# Reading a minibinder's interface with a NifX-family protein

The starting design is a 72-residue minibinder that lays two helices against a predicted Fe-Mo cluster-binding protein of the NifX family, from Bacillota. Every structure and binding effect here is computed rather than measured.

Target: MSYKIAVASTDGKVVNQHFGKADQFYIIEVDDESKYELVELRKLPPVCQGGDHDDDAIKRNVKSLSDCQYVLVSRIGQRAENELEGHGISVYIIPDIIEDALNKLISYVEINNMINNLAK

Starting design: NNLSPEEKRELFEEFREILNYAFPNQAYSSSEVRKRLKEKVTKLTAKMLVLLGDKYGDEILELYEKFMKKIQ

Here is the predicted structure of the unmutated complex.
Amino acid sequence: MSYKIAVASTDGKVVNQHFGKADQFYIIEVDDESKYELVELRKLPPVCQGGDHDDDAIKRNVKSLSDCQYVLVSRIGQRAENELEGHGISVYIIPDIIEDALNKLISYVEINNMINNLAK
Amino acid sequence: NNLSPEEKRELFEEFREILNYAFPNQAYSSSEVRKRLKEKVTKLTAKMLVLLGDKYGDEILELYEKFMKKIQ
């Protein structure tokens, strides 16, 4: 089963954007063998220009990421985190080189799925 | 050797607790903390093999291997 991760980054190298300030997300697809590839650079208007000012802007940007199961950011405010959770999107704060952050998240997802399957 | 479904679930929830503690959206652990996590995973795996190994031994060892590989 494949899934998508949205990465908030200005340069495609580091997870370096606050969710509310990010104007682009690198969309990564992870396949059933836990291999990943970049499939899209998705441009979105920033939620805020120096603070979180608009619940409607948060909702629009979260809806625009609704095909993703995970979001990687360097920071996020509580209102945006709550909105992502409400859409079944898990957010993780891993301000690291993107390759390292992806490997960490993907290994977590893989292990968590194995635990879920065994615990049934 | 025949745990209830609830007892089995509790053992695997101990694994999930270790996973969530080690997961990198928390501050990264030092080498000493990683060593302690490896010791906890190993002890829990040994316990699970005693209790569930007849039925789930291969799966438990695969889980252990993936966990240890990713902590390193």

Binder helix 1 runs Phe12, Phe15, Arg16 and Leu19 along a helical stretch of the target, from Tyr108 to Ala119, and sets Phe23 among target Tyr92, Ile94, Lys104, Leu105 and Tyr108. From helix 2, Leu63 meets target Met114 and Ile115, while Lys66 forms a salt bridge with target Glu110.

Each design makes swaps in the template, the best design so far. Below, residues numbered up to 72 are the binder's, and higher numbers are the target's.

## 1. R9T

Q: Does R9T hurt or help predicted binding?

A: It hurts. Arg9 in helix 1 only grazes target Ala119, while Thr9 makes no lasting contact and the binder sits differently. So faint a contact hardly explains the loss.

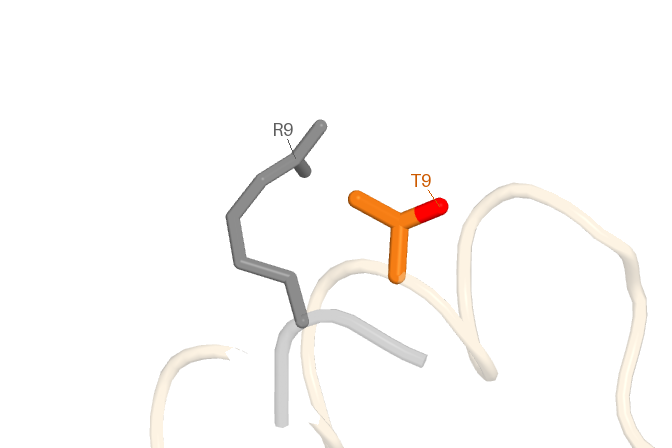
R9T, with the old binder overlaid on the new pose, the old side chain gray and the new orange; target residues, blue elsewhere, are too distant to draw. Here and below, any dashes link polar atoms that lie close in one sampled model; the text counts only contacts that most of the models share.

## 2. F15N

Q: After F15N, does predicted binding go down?

A: Yes, sharply. Phe15 in helix 1 rests on target Ile115, and with Asn15 the binder cannot be placed reliably. A small polar amide is probably poor cover for that greasy side chain.

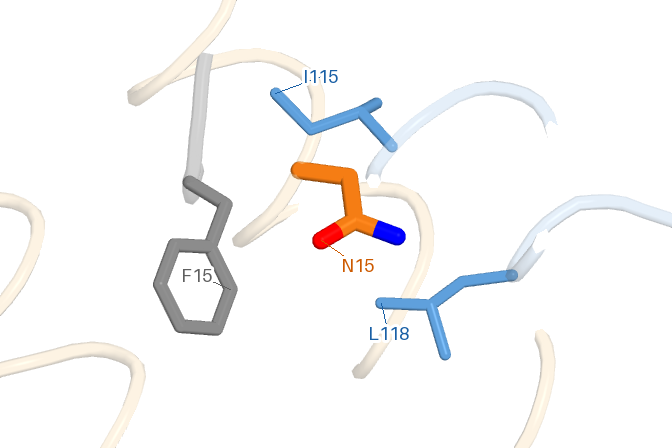
F15N beside target Ile115 and Leu118.

## 3. R16T+L63W

Q: Is R16T+L63W predicted to bind more tightly than the template?

A: No, far less tightly. In the template, Arg16 hydrogen-bonds to target Asn112 and Asn116, and Leu63 contacts Met114 and Ile115. The new design has no dependable pose, which could reflect threonine's short reach, tryptophan's bulk or both.

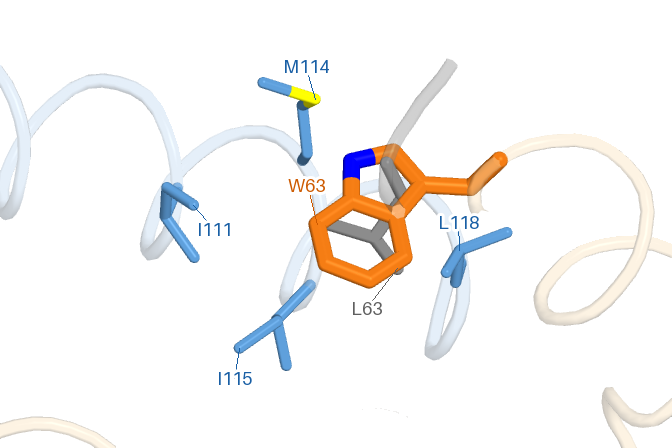
L63W with target Ile111, Met114, Ile115 and Leu118.

## 4. F12V+L63W

Q: Is predicted binding better after F12V+L63W, or not?

A: It is much worse. Phe12 covers target Leu118 and Ala119, and after the swaps the binder's placement is uncertain. Valine may cover too little, or tryptophan may crowd the interface; neither is tested alone.

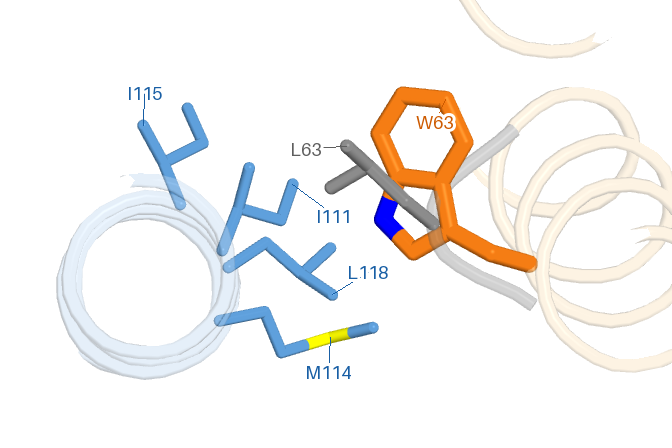
L63W, overlaid on the template's pose, near target Ile111, Met114, Ile115 and Leu118.

## 5. R9K+R16K

Q: Does R9K+R16K improve predicted binding?

A: No, it makes it worse, and no clear pose emerges. Both helix 1 swaps keep the positive charge, so charge alone seems insufficient. Lysine may not reproduce Arg16's hydrogen bonds to target Asn112 and Asn116, though R9K could also contribute.

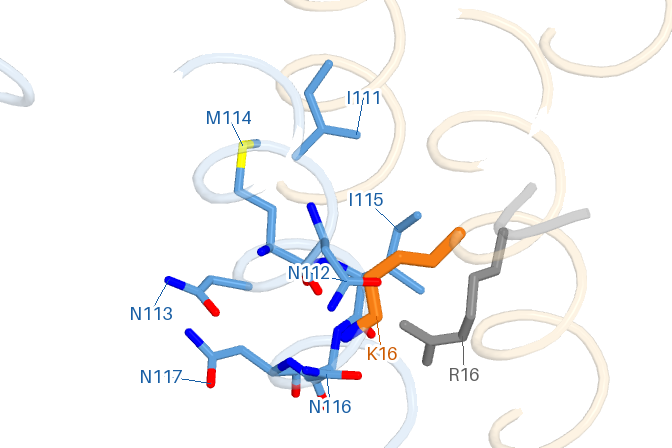
R16K, overlaid on the template's pose, near target Asn112, Ile115 and Asn116.

## 6. F12M

Q: Is F12M expected to hurt or help binding?

A: It hurts badly, leaving the binder without a convincing placement. Methionine is still hydrophobic, so target Leu118 and Ala119 appear to favor the broad, rigid ring of Phe12 over a flexible chain.

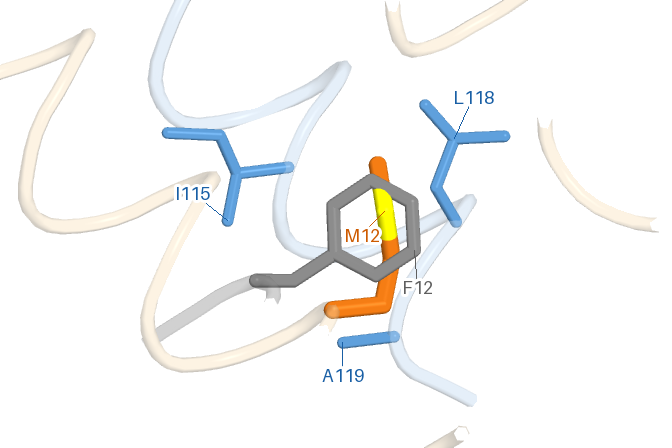
F12M, overlaid on the template's pose, near target Ile115, Leu118 and Ala119.

## 7. R16L+F67Y

Q: Does computed binding drop after R16L+F67Y?

A: Yes, steeply, and the pose becomes unreliable. Leucine cannot make Arg16's side-chain hydrogen bonds, and tyrosine adds a hydroxyl where Phe67, in helix 2, touches target Ile111. Either could be responsible.

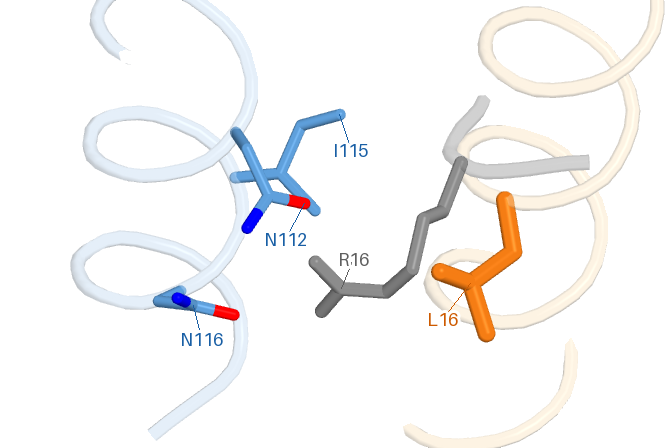
R16L, overlaid on the template's pose, near target Asn112, Ile115 and Asn116.

## 8. S29K+Q72N

Q: Is S29K+Q72N expected to hold the target more tightly than the template does?

A: Yes, more tightly, and it becomes the template. Neither loop position has a steady target contact before or after, and Phe67 loses touch with target Ile111. The contacts do not explain this gain.

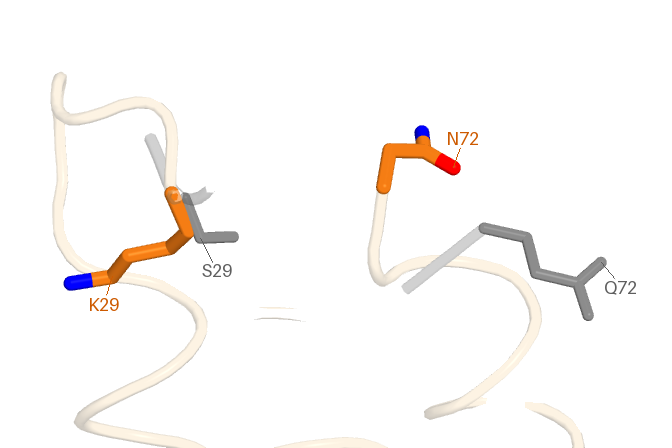
S29K+Q72N, with no target residue near enough to draw.

## 9. N20E

Q: Is modelled binding better after N20E, or not?

A: It is far worse. Asn20 in helix 1 hydrogen-bonds to target Tyr108, whereas Glu20 merely leans on it, and Lys70 loses a hydrogen bond to target Ser107. The longer, charged side chain probably fits this spot poorly.

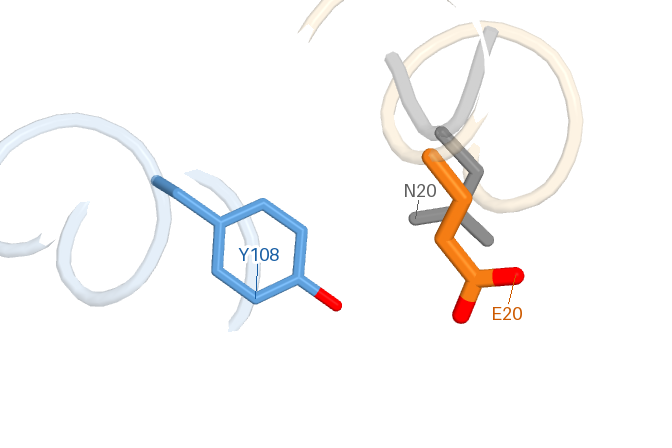
N20E beside target Tyr108.

## 10. F15Y+Q26M

Q: Does F15Y+Q26M improve computed binding?

A: No, it makes it much worse, with no trustworthy pose. Phe15 lies against target Ile115, while loop residue Gln26 only brushes Ile94. Burying tyrosine's hydroxyl is a plausible cost, but the two swaps cannot be separated.

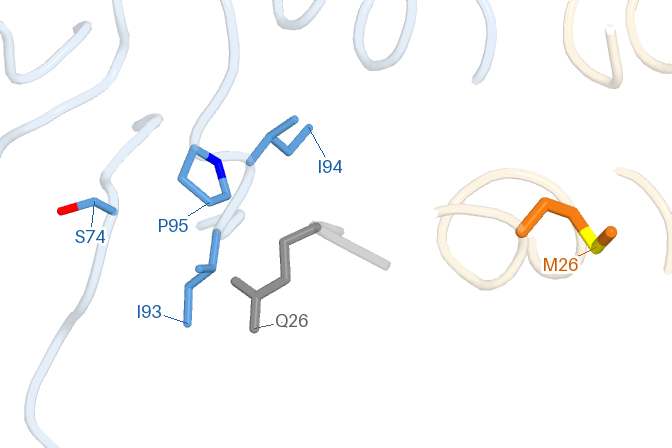
Q26M, overlaid on the template's pose, near target Ser74, Ile93, Ile94 and Pro95.

## 11. P24E

Q: Does P24E hurt or help modelled binding?

A: Neither, so the template stays. This loop position makes no steady target contact as proline or glutamate. Elsewhere, Phe23 picks up target Ile94 and Lys70 loses its hydrogen bond to Ser107, changes that may offset each other.

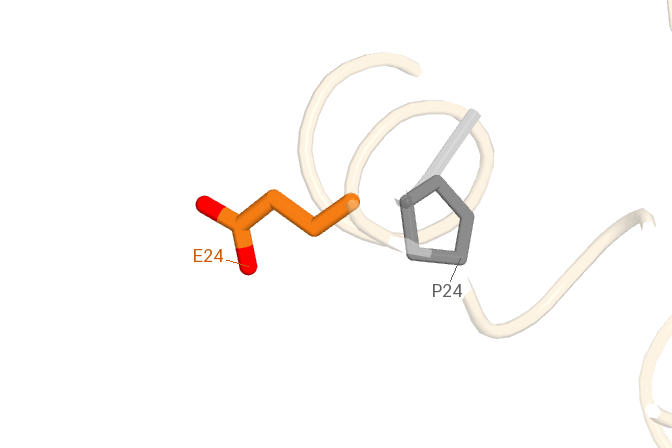
P24E, with no target residue near enough to draw.

## 12. E59W

Q: After E59W, does predicted binding fall?

A: Yes, a long way. Glu59 in helix 2 lies against target Leu118, but with Trp59 the binder has no clear placement. The large ring may not fit, even beside a hydrophobic partner.

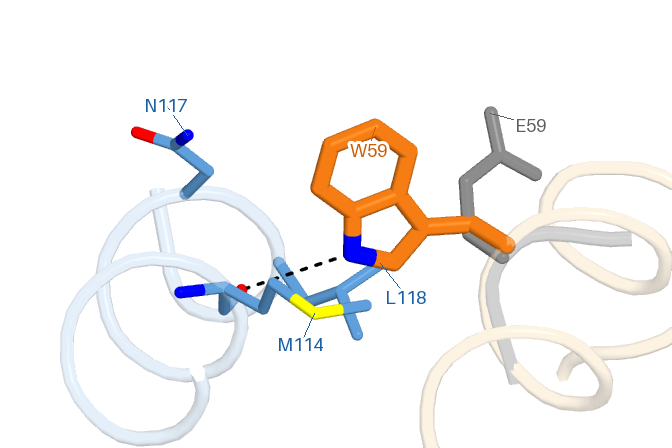
E59W with target Met114, Asn117 and Leu118.

## 13. K70I

Q: Is the K70I design predicted to bind more tightly than the template?

A: Yes, far more tightly, and it becomes the template. Lys70, late in helix 2, touches and hydrogen-bonds to target Ser107. Ile70 gives up that bond, rests on both Ser107 and Tyr108, and makes a backbone hydrogen bond with Lys104. A branched hydrophobic side chain probably suits the tyrosine ring better.

Elsewhere, Phe15 gains target Ile111, Tyr56 reaches Leu118, and the previously introduced Lys29 forms a salt bridge with Asp96, while Leu19 leaves Asn112.

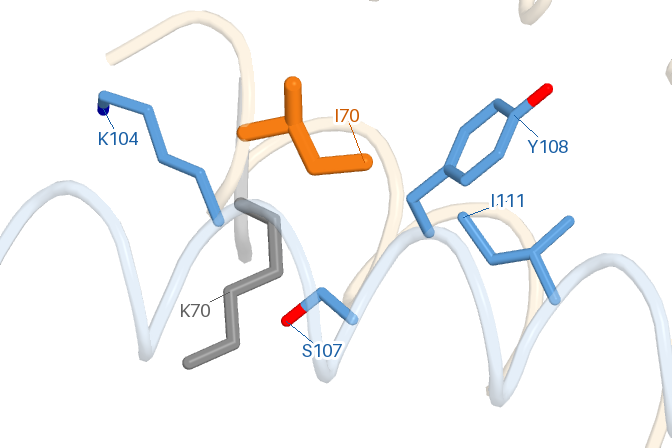
K70I with target Lys104, Ser107, Tyr108 and Ile111.

## 14. P24E

Q: On this template, is predicted binding better after P24E, or not?

A: Not better; it is about unchanged, and the swap is not kept. Pro24 now rests on target Tyr92 and Tyr108, which Glu24 only skims. Those contacts seem to contribute little.

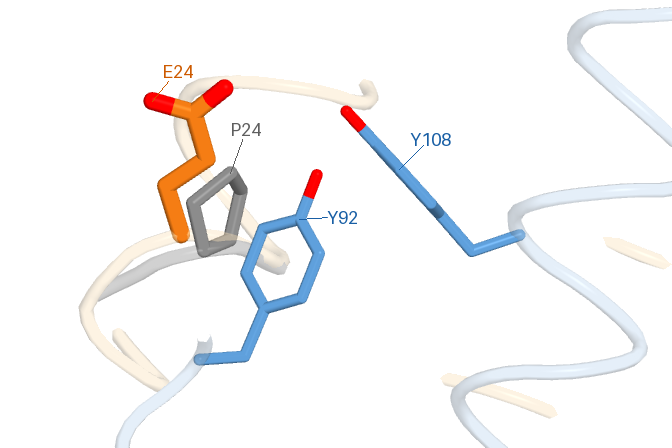
P24E beside target Tyr92 and Tyr108.

## 15. F23L

Q: Does F23L improve modelled binding?

A: No, it makes it worse. Leu23 keeps target Tyr92, Ile94, Lys104 and Tyr108 but misses Leu105, and Lys29 loses its salt bridge to Asp96. Leucine apparently fills this pocket less completely than phenylalanine.

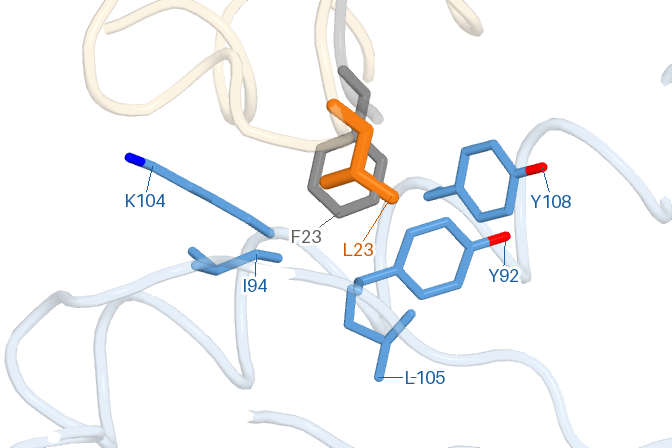
F23L among target Tyr92, Ile94, Lys104, Leu105 and Tyr108.

## 16. F23V+Y28E

Q: Does F23V+Y28E hurt or help computed binding?

A: It hurts greatly. Val23 reaches only target Tyr108, and Glu28 loses the contact that loop residue Tyr28 makes with Lys104. Phe15 also parts from Ile111 and Ile115, and the Lys29 salt bridge goes. An underfilled pocket would fit the F23L result, though Y28E may share the blame.

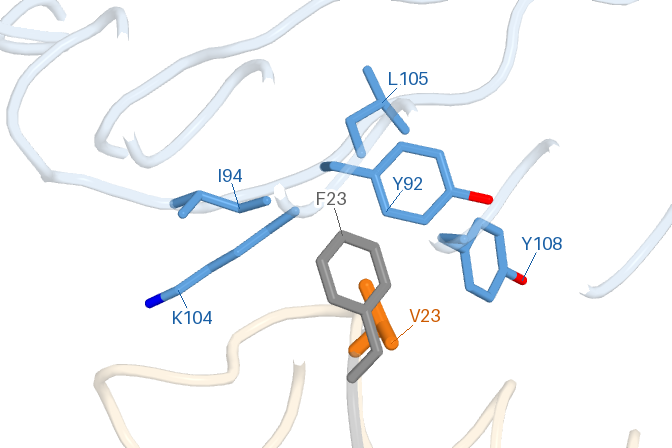
F23V among target Tyr92, Ile94, Lys104, Leu105 and Tyr108.

## 17. K29Y

Q: Is binding expected to go down after K29Y?

A: Yes, by a lot. Loop residue Lys29 pairs with target Asp96, whereas Tyr29 settles against Tyr92 and Tyr108 in a different pose. The aromatic contacts apparently cannot replace the charge pair.

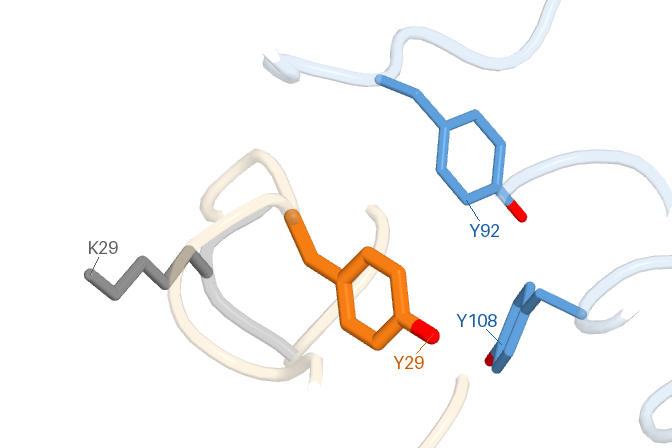
K29Y, with the old binder overlaid on the new pose, near target Tyr92 and Tyr108.

## 18. L19V

Q: Is the L19V design modelled to bind more tightly than the template?

A: Yes, more tightly, and the swap is kept. Val19 in helix 1 touches target Tyr108 and Ile111, just as Leu19 does. Lys69 gains a backbone hydrogen bond with Lys104, while Phe12 loses Ala119. The shorter side chain may let the helices settle differently, but its own contacts do not explain the gain.

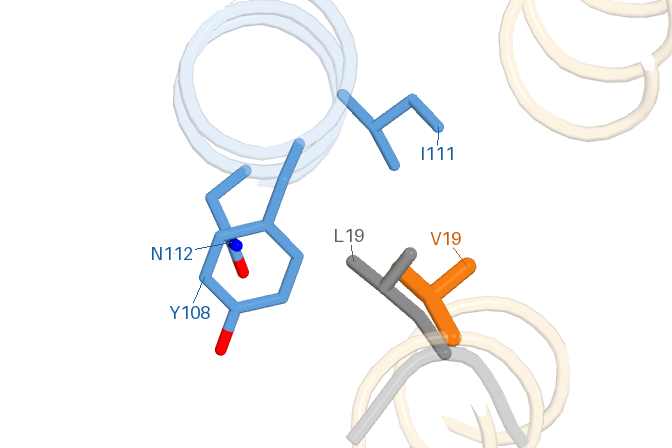
L19V with target Tyr108, Ile111 and Asn112.

## What this target wants

The best design overall carries L19V+S29K+K70I+Q72N and is predicted to bind far better than the start, with a confidently modelled interface.

Final design: NNLSPEEKRELFEEFREIVNYAFPNQAYKSSEVRKRLKEKVTKLTAKMLVLLGDKYGDEILELYEKFMKIIN

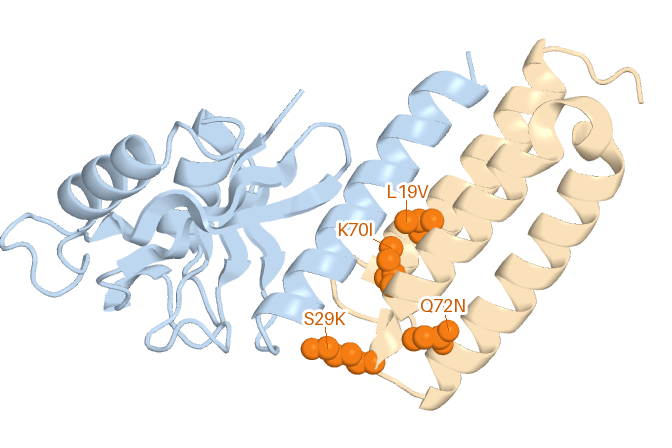
The final complex, with the target pale blue, the binder pale orange and side chains that differ from the start as orange spheres.

The predictions favor closely fitted hydrophobic cover along the target's helical face. That means phenylalanine at binder position 12 against Leu118, at 15 against Ile111 and Ile115, and at 23 among Tyr92, Lys104, Leu105 and Tyr108. Beside Tyr108, they favor the compact, branched Val19 and Ile70.

Around that core, they favor specific polar partners: Asn20 for target Tyr108, Lys29 for Asp96, and probably Arg16 for Asn112 and Asn116, although Arg16 is never swapped alone. Position 24 accepts either proline or glutamate.

The predictions argue against replacing those phenylalanines with smaller, more flexible or polar side chains, and against threonine at 9, glutamate at 20, tyrosine at 29 and tryptophan at 59. Tryptophan at 63 is also suspect, though it appears only alongside other swaps.